The starting design was a 74-residue helical minibinder that could not be placed with confidence against its target, an AcrR family transcriptional regulator from Actinomycetes.

Target sequence: MRKLKTSRQPEILDAALAIADERGLEALSMRAVAERVGVTPMALYGYFRNKDELLDGLVGRLLDRLAPDDPGQTWQERLGAIAWATRRLAREHPSVFPLLLLRTSATPDGVQVVDQLYQALLDAGVPEADVPRVERLVSTFVMGFALSEVSGRFSDASRDIRLSRGADAPAHRRLAEHLTPDDWDAEFAADLADLMRIIRPV

Starting sequence: GLAEIRAEADALLAAFRSGDMPASEAVARINRLQFSLPPSSKDPDVKSLQKHLANLIGRVNQEGFERAIREGKI

Predicted structure:
């Protein structure tokens, strides 16, 4: 062998991600990952002490994909870039995406993404005392939209279930034809535009 | 193509309903099919399939939740 591998950690994380993508997060175990990469479980424990460390590694790997850095962009373009990348990440890796909600602050990559959002909001002219609250408003919306989309909450099936169960829900009946718009890209874009207007009124 | 993706997704729903596949696995596999489709296609057949896959995911999640309630798991 002409080259020594210095770490198999990225390969292990990619295998873990593939298992979750193929069969869901419940199929992910230390044994399943070890089998996929062709190592013993003991060797795998040399990289990750337990499943929680593996999950933190997965979160870090996903967050690394969110941080495009273009200093020539406006604050709207930077915020939008992170928001759209987050939505795309949820669609690409829906089984592990909810871990971002629960485990983001536990990783250096998560700190970097939030710091980029803070910088964009500072550049937007948001008062420093308000920046963490406004970031939380934006990130909560983006995570909630993305998770709702990939869970099927926005589907016609979900609407039909709610309408069938809402005998005493007159607002549901009144709004029935508006509950599932045809173009969710347009819905996400419109919601982001509204948030940006709230952050910096025209 | 599109007919094969639709048939595979329908089979995943059936496997979930029969108890042969947990809800989380069925959702993961249907989402992989969804991701394989062009994300911004204007083709009505692609858009129709994307809508069908989203509906199947919604059904699996709702029916899985209802099953867990009936079985006393939540």
């Amino acid at each position: 062998m002409r080259k020594l591998k210095t770490s198999r950690q990225p390969e292990i994380l990619d295998a873990a991600l593939a298992i979750a993508d193929e069969r869901g997060l419940e199929a992910l175990s230390m044994r399943a990952v070890a089998e996929r990469v062709g190592v013993t479980p003991m060797a795998l424990y040399g990289y990750f002490r337990n499943k929680d460390e593996l999950l933190d590694g997965l979160v870090g790997r996903l967050l690394d994909r969110l941080a495009p850095d273009d200093p020539g962009q406006t604050w709207q373009e930077r915020l939008g870039a992170i928001a759209w990348a987050t939505r795309r990440l949820a669609r690409e890796h829906p089984s592990v995406f909810p871990l971002l909600l629960l485990r983001t602050s536990a990783t250096p990559d998560g700190v970097q993404v939030v710091d980029q959002l803070y910088q964009a909001l500072l550049d937007a002219g948001v008062p420093e005392a308000d920046v963490p609250r406004v970031e939380r408003l934006v990130s909560t919306f983006v995570m909630g939209f993305a998770l709702s989309e990939v869970s099927g909450r926005f589907s016609d099936a979900s609407r039909d279930i709610r309408l069938s169960r809402g005998a005493d829900a007159p607002a549901h009946r009144r709004l029935a034809e508006h509950l599932t718009p045809d173009d969710w890209d347009a819905e996400f874009a419109a919601d982001l535009a509204d948030l940006m207007r709230i952050i910096r009124p025209v | 193509g599109l007919a094969e993706i639709r048939a595979e997704a329908d089979a995943l729903l059936a496997a979930f309903r029969s108890g042969d596949m947990p809800a989380s696995e069925a959702v993961a596999r249907i989402n992989r099919l969804q991701f394989s489709l062009p994300p911004s296609s204007k083709d009505p057949d692609v858009k129709s399939l994307q809508k069908h896959l989203a509906n199947l995911i919604g059904r699996v999640n709702q029916e899985g939740f209802e099953r867990a309630i009936r079985e006393g798991k939540i």

All structures and outcomes below reflect a model's prediction of the interface, and none was measured at the bench. Each mutant was built on, and compared with, the best binder design up to that point, termed the parent sequence.

## Mutant 1

The mutation p.Gly58Ala, in helix 3, was expected to help and was carried forward. The binder now took up a defined position, with Ala58 resting against target Gly152. Alanine favors a helix more than glycine does, and its methyl group may also have filled the space beside a target residue with no side chain.

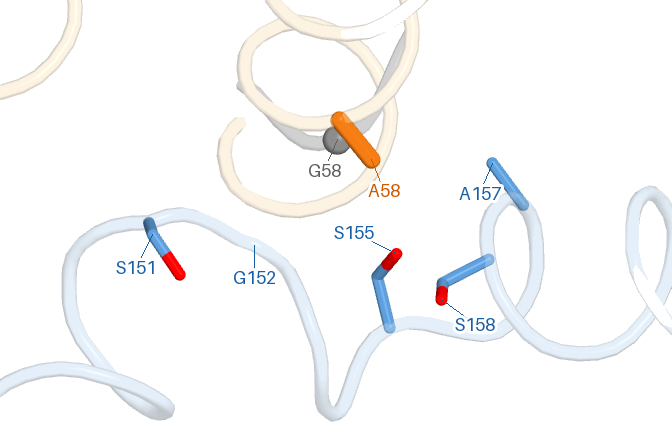
Close-up of p.Gly58Ala (old side chain gray, new orange) with target Ser151, Gly152, Ser155, Ala157 and Ser158 (blue). Dashes in these pictures mark polar contacts in a single prediction; the text counts only contacts that most of the models share.

## Mutant 2

In helix 2, p.Glu25Leu was expected to hurt and was discarded. Glu25 had both packed against target Arg23 and formed a salt bridge with it, whereas leucine kept only the packing. Binder Ala28 also lost touch with that arginine. Binder Arg29 escaped its like charge and gained a hydrogen bond to the backbone of target Glu22, but this apparently did not make up for the losses.

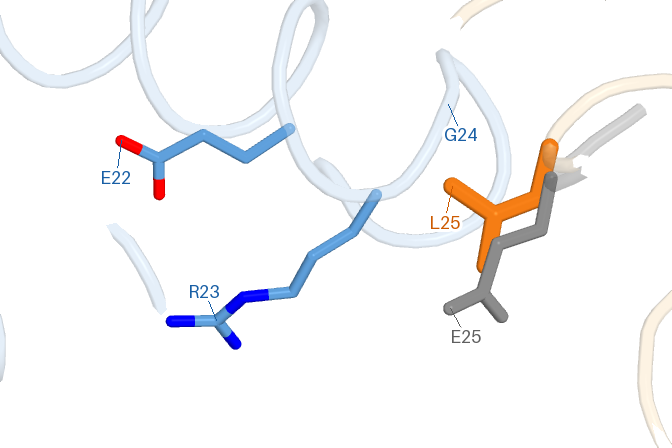
The p.Glu25Leu site with target Glu22, Arg23 and Gly24.

## Mutant 3

Reversing the charge at the same position with p.Glu25Arg was also expected to hurt, and the parent sequence stood. The binder could no longer be placed reliably, so its new contacts were unknown. Repulsion was a plausible cause, since a positive side chain had replaced the acidic partner of target Arg23.

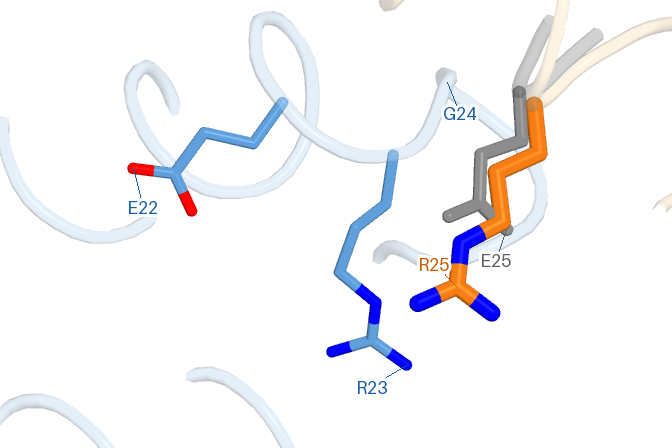
The p.Glu25Arg site with target Glu22, Arg23 and Gly24.

## Mutant 4

The helix 3 mutation p.Gln62His was expected to help, and it entered the parent sequence. Both side chains lay against target Ile161, but the flat, less flexible histidine ring may have suited that hydrophobic surface better. Binder Arg29 also ceased to sit near the like charge of target Arg23. The gain came despite the loss of salt bridges from binder Glu25 to target Arg23 and from binder Glu66 to target Arg165, suggesting that neither was essential.

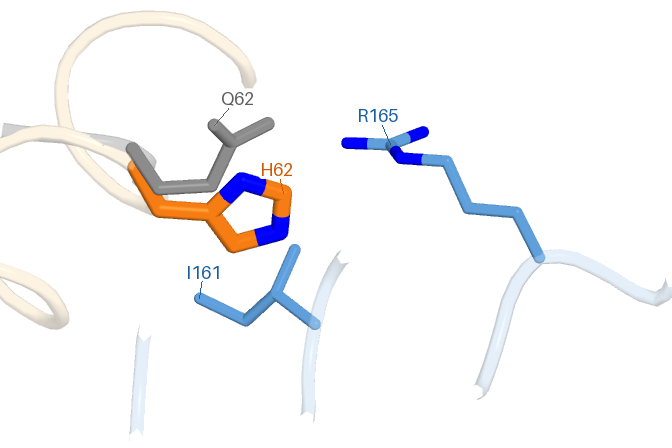
View of p.Gln62His with target Ile161 and Arg165.

## Mutant 5

Together, the helix 2 mutations p.Asn31Leu/p.Arg32Lys were expected to hurt severely, and neither was kept. Asn31 had touched target Pro94 and hydrogen-bonded to the backbone of Val150, while binder Arg32 had lain against target Asp21 and Glu22. The mutant had no dependable binding orientation. A leucine side chain cannot form that hydrogen bond, and lysine keeps arginine's charge without its broad, flat tip, but this pair alone could not show which change mattered more.

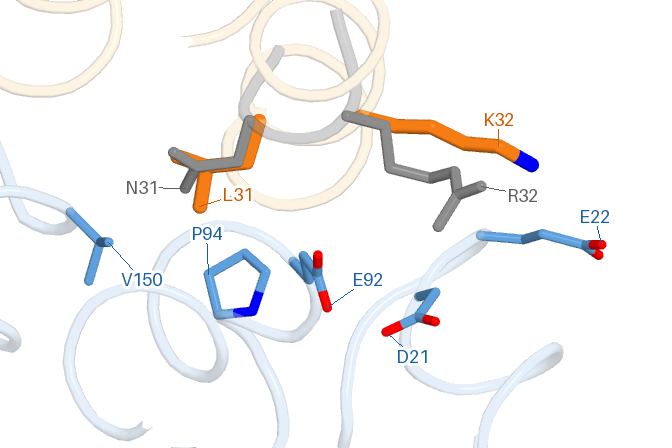
View of p.Asn31Leu/p.Arg32Lys with target Asp21, Glu22, Glu92, Pro94 and Val150.

## Mutant 6

The reversion p.Ala58Gly was expected to hurt, so alanine stayed. Its packing against target Gly152 gave way to glancing contact with Ser151, Gly152 and Ser155. Salt bridges appeared from binder Lys51 to target Asp156 and from binder Glu66 to target Arg165, yet did not compensate. As in the first mutant, the methyl group seemed valuable, whether through a closer fit or a steadier helix.

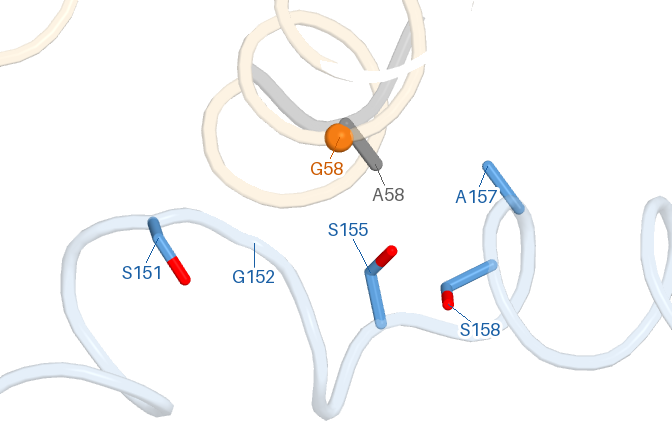
Close-up of p.Ala58Gly with target Ser151, Gly152, Ser155, Ala157 and Ser158.

## Mutant 7

With p.Arg32Gly, the change was expected to hurt greatly, and it was rejected. Arginine had packed against the acidic target residues Asp21 and Glu22, whereas glycine made no lasting contact. Binder Phe35 also came away from target Arg91, although binder Glu66 regained its salt bridge to target Arg165. The penalty probably reflected both the missing side chain and the flexibility that glycine introduced into helix 2.

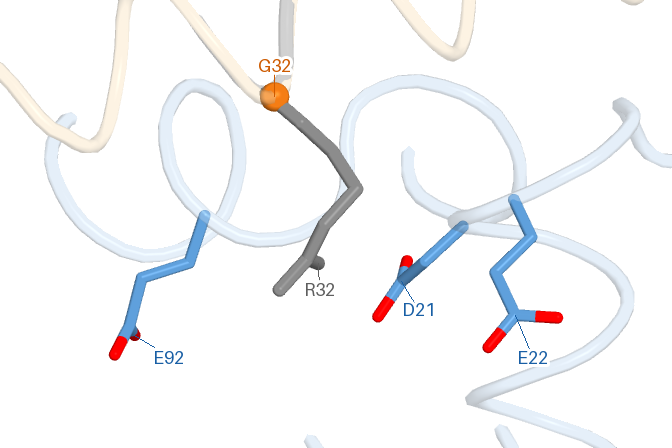
The p.Arg32Gly site with target Asp21, Glu22 and Glu92.

## Mutant 8

Together, p.Gln34Arg/p.Ile57Val were expected to help greatly, and both joined the parent sequence. In helix 2, Gln34 had made no consistent contact, but the longer arginine reached the backbone of target Glu149 and hydrogen-bonded to it. In helix 3, the smaller Val57 preserved isoleucine's contact with target Ser151. Binder Phe35 exchanged target Glu92 for the nonpolar Pro94 and Val150, and binder Glu66 paired with target Arg165. The new hydrogen bond and the more hydrophobic setting of the phenyl ring were plausible contributors, although neither mutation was tested alone.

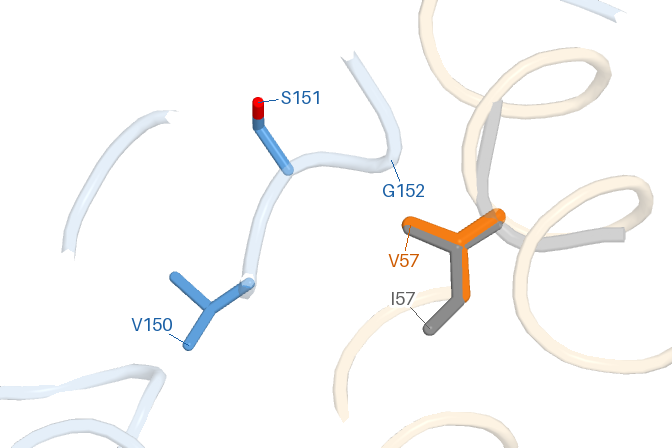
Close-up of p.Ile57Val with target Val150, Ser151 and Gly152.

## Mutant 9

Little difference was expected from p.Asn55Ser, in helix 3, and the parent sequence was retained. Asn55 had hydrogen-bonded to the backbone of target Asp156 and Ala157. Serine kept the bond and the packing at Ala157, while binder His62 gained a hydrogen bond to target Arg165. The lost bond was therefore probably either dispensable or offset by the new one.

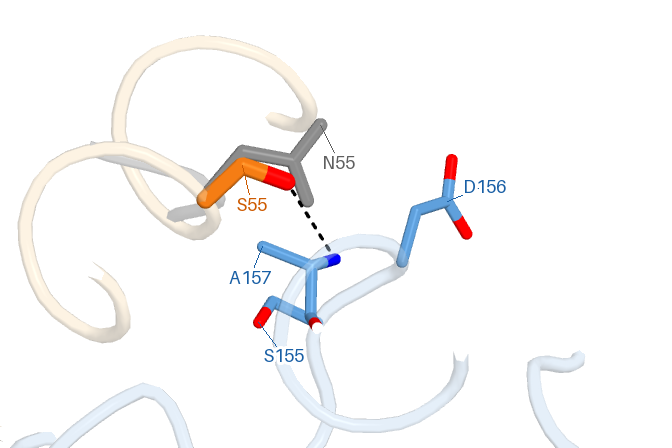
View of p.Asn55Ser with target Ser155, Asp156 and Ala157.

## Mutant 10

Lengthening a side chain by one methylene with p.Asn31Gln was expected to hurt badly, and asparagine was kept. The contacts did not explain this result. Glutamine still touched target Pro94 and bonded to the backbone of Val150, and binder Arg34 even added a hydrogen bond to that backbone. One possibility was that the longer amide fitted only with strain.

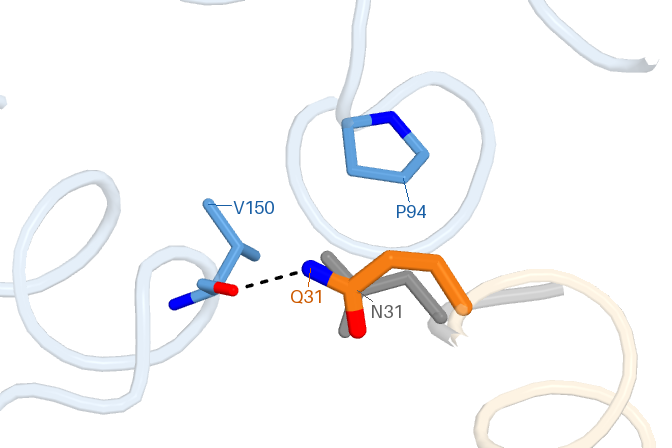
The p.Asn31Gln site with target Pro94 and Val150.

## Mutant 11

At the same position, p.Asn31Ile was likewise expected to hurt severely and was set aside. Isoleucine remained against target Pro94 but could not hydrogen-bond to Val150, and binder Phe35 lost its own contact with the proline. Taken with the glutamine and leucine-containing mutants, this suggested that the site needed both the polar group and the short reach of asparagine.

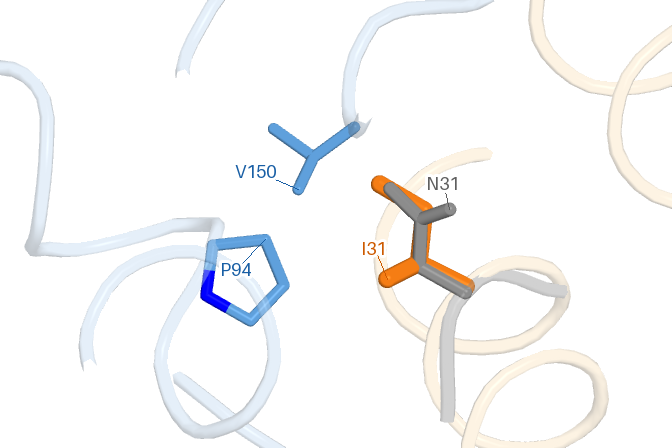
The p.Asn31Ile site with target Pro94 and Val150.

## Mutant 12

The helix 3 mutation p.Glu66Asp was expected neither to help nor to hurt, and it was not adopted. Glutamate had formed a salt bridge with target Arg165, while the shorter aspartate found no regular partner. This bridge had come and gone in earlier mutants without tracking their outcomes, so it probably contributed little.

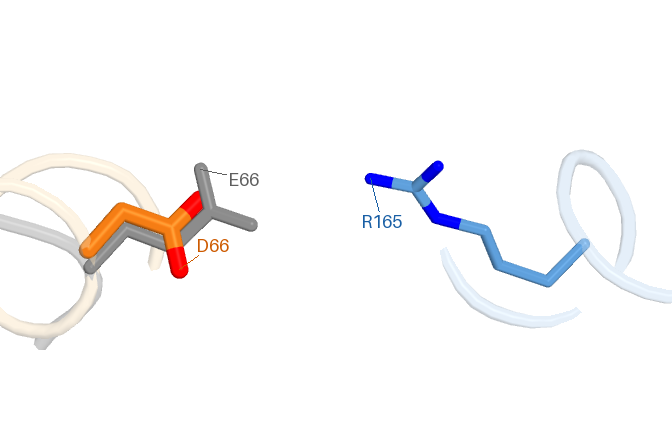
Close-up of p.Glu66Asp with target Arg165.

## Mutant 13

Also in helix 3, p.Arg59Trp was expected to be roughly neutral, leaving the parent sequence unchanged. Tryptophan lay against target Ala157 as arginine had, and the salt bridge between binder Glu25 and target Arg23 returned. Contact with the small alanine apparently required no positive charge and gained little from a large aromatic ring.

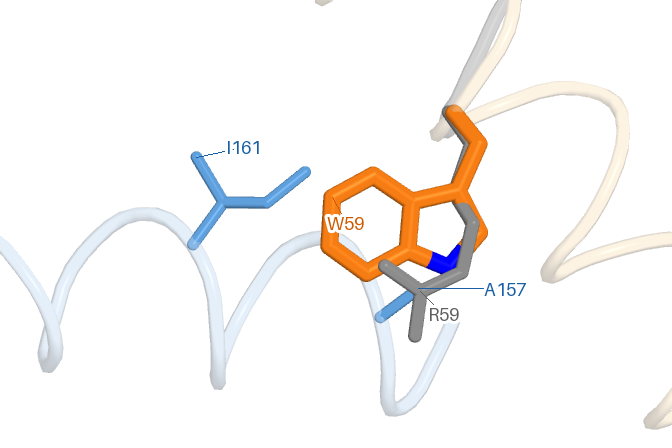
View of p.Arg59Trp with target Ala157 and Ile161.

## Mutant 14

The loop mutation p.Pro39Leu was expected to hurt and was dropped. Proline had only grazed target Arg91 and Asp185, whereas leucine packed against Arg91, so the contacts alone did not account for the decline. Proline restricts the backbone, and its value may have lain in holding the shape of the loop.

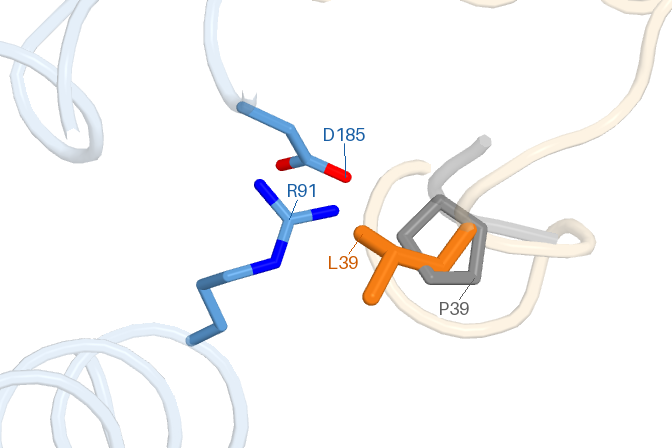
The p.Pro39Leu site with target Arg91 and Asp185.

## Mutant 15

The helix 3 pair p.Asn55Gln/p.Val57Tyr was expected to hurt greatly and was not retained. Binder Asn55 had bonded to the backbone of target Asp156 and Ala157, and binder Val57 had rested on target Ser151. With both side chains enlarged, the binder's position became uncertain. Crowding against this stretch of the target was a reasonable explanation, but it could not be assigned to either mutation.

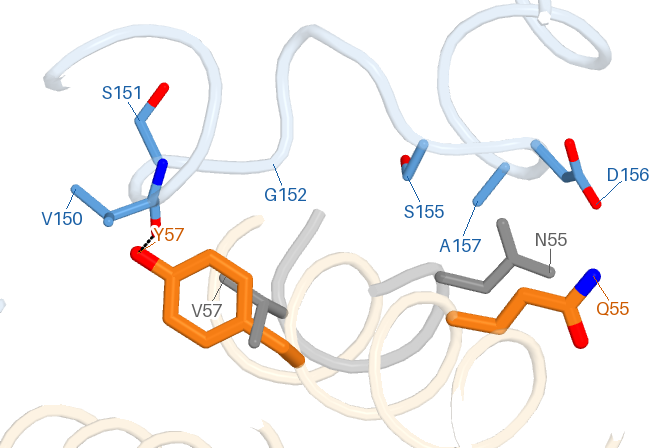
View of p.Asn55Gln/p.Val57Tyr with target Val150, Ser151, Gly152, Ser155, Asp156 and Ala157.

## The resulting interface

The best design was mutant 8, which carried p.Gln34Arg/p.Ile57Val/p.Gly58Ala/p.Gln62His. In combination these mutations were expected to help greatly relative to the start, and the interface was predicted with confidence.

Final sequence: GLAEIRAEADALLAAFRSGDMPASEAVARINRLRFSLPPSSKDPDVKSLQKHLANLVARVNHEGFERAIREGKI

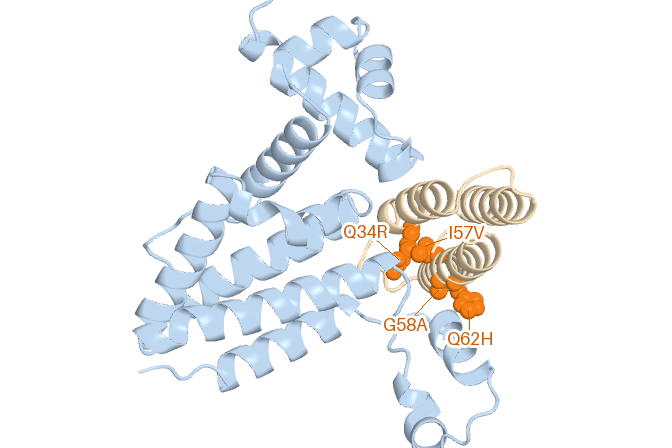
The whole final complex, with the target pale blue, the binder pale orange and the side chains that differ from the start as orange spheres.

The predictions favored a binder whose helices 2 and 3 fitted closely around target residues Glu149 to Ile161 and offered hydrogen bonds to their backbone. On helix 2, this meant asparagine at position 31, bonded to target Val150, and arginine at 32, against target Glu22. Binder Arg34 reached target Glu149, although its benefit was seen only together with Val57, and the aromatic Phe35 covered target Arg91, Pro94 and Val150. Glutamate was preferred at binder position 25, beside target Arg23.

On helix 3, the predictions favored alanine at 58 against target Gly152, histidine at 62 against target Ile161, a small polar residue at 55 and a compact aliphatic one at 57. Binder positions 59 and 66 tolerated the replacements tried, and extra salt bridges were an unreliable guide to improvement. The changes to avoid in the binder were glycine at 32 or 58, longer or hydrophobic replacements for Asn31, leucine or arginine at 25, leucine in place of the loop's Pro39, and simultaneous enlargement of the side chains at 55 and 57.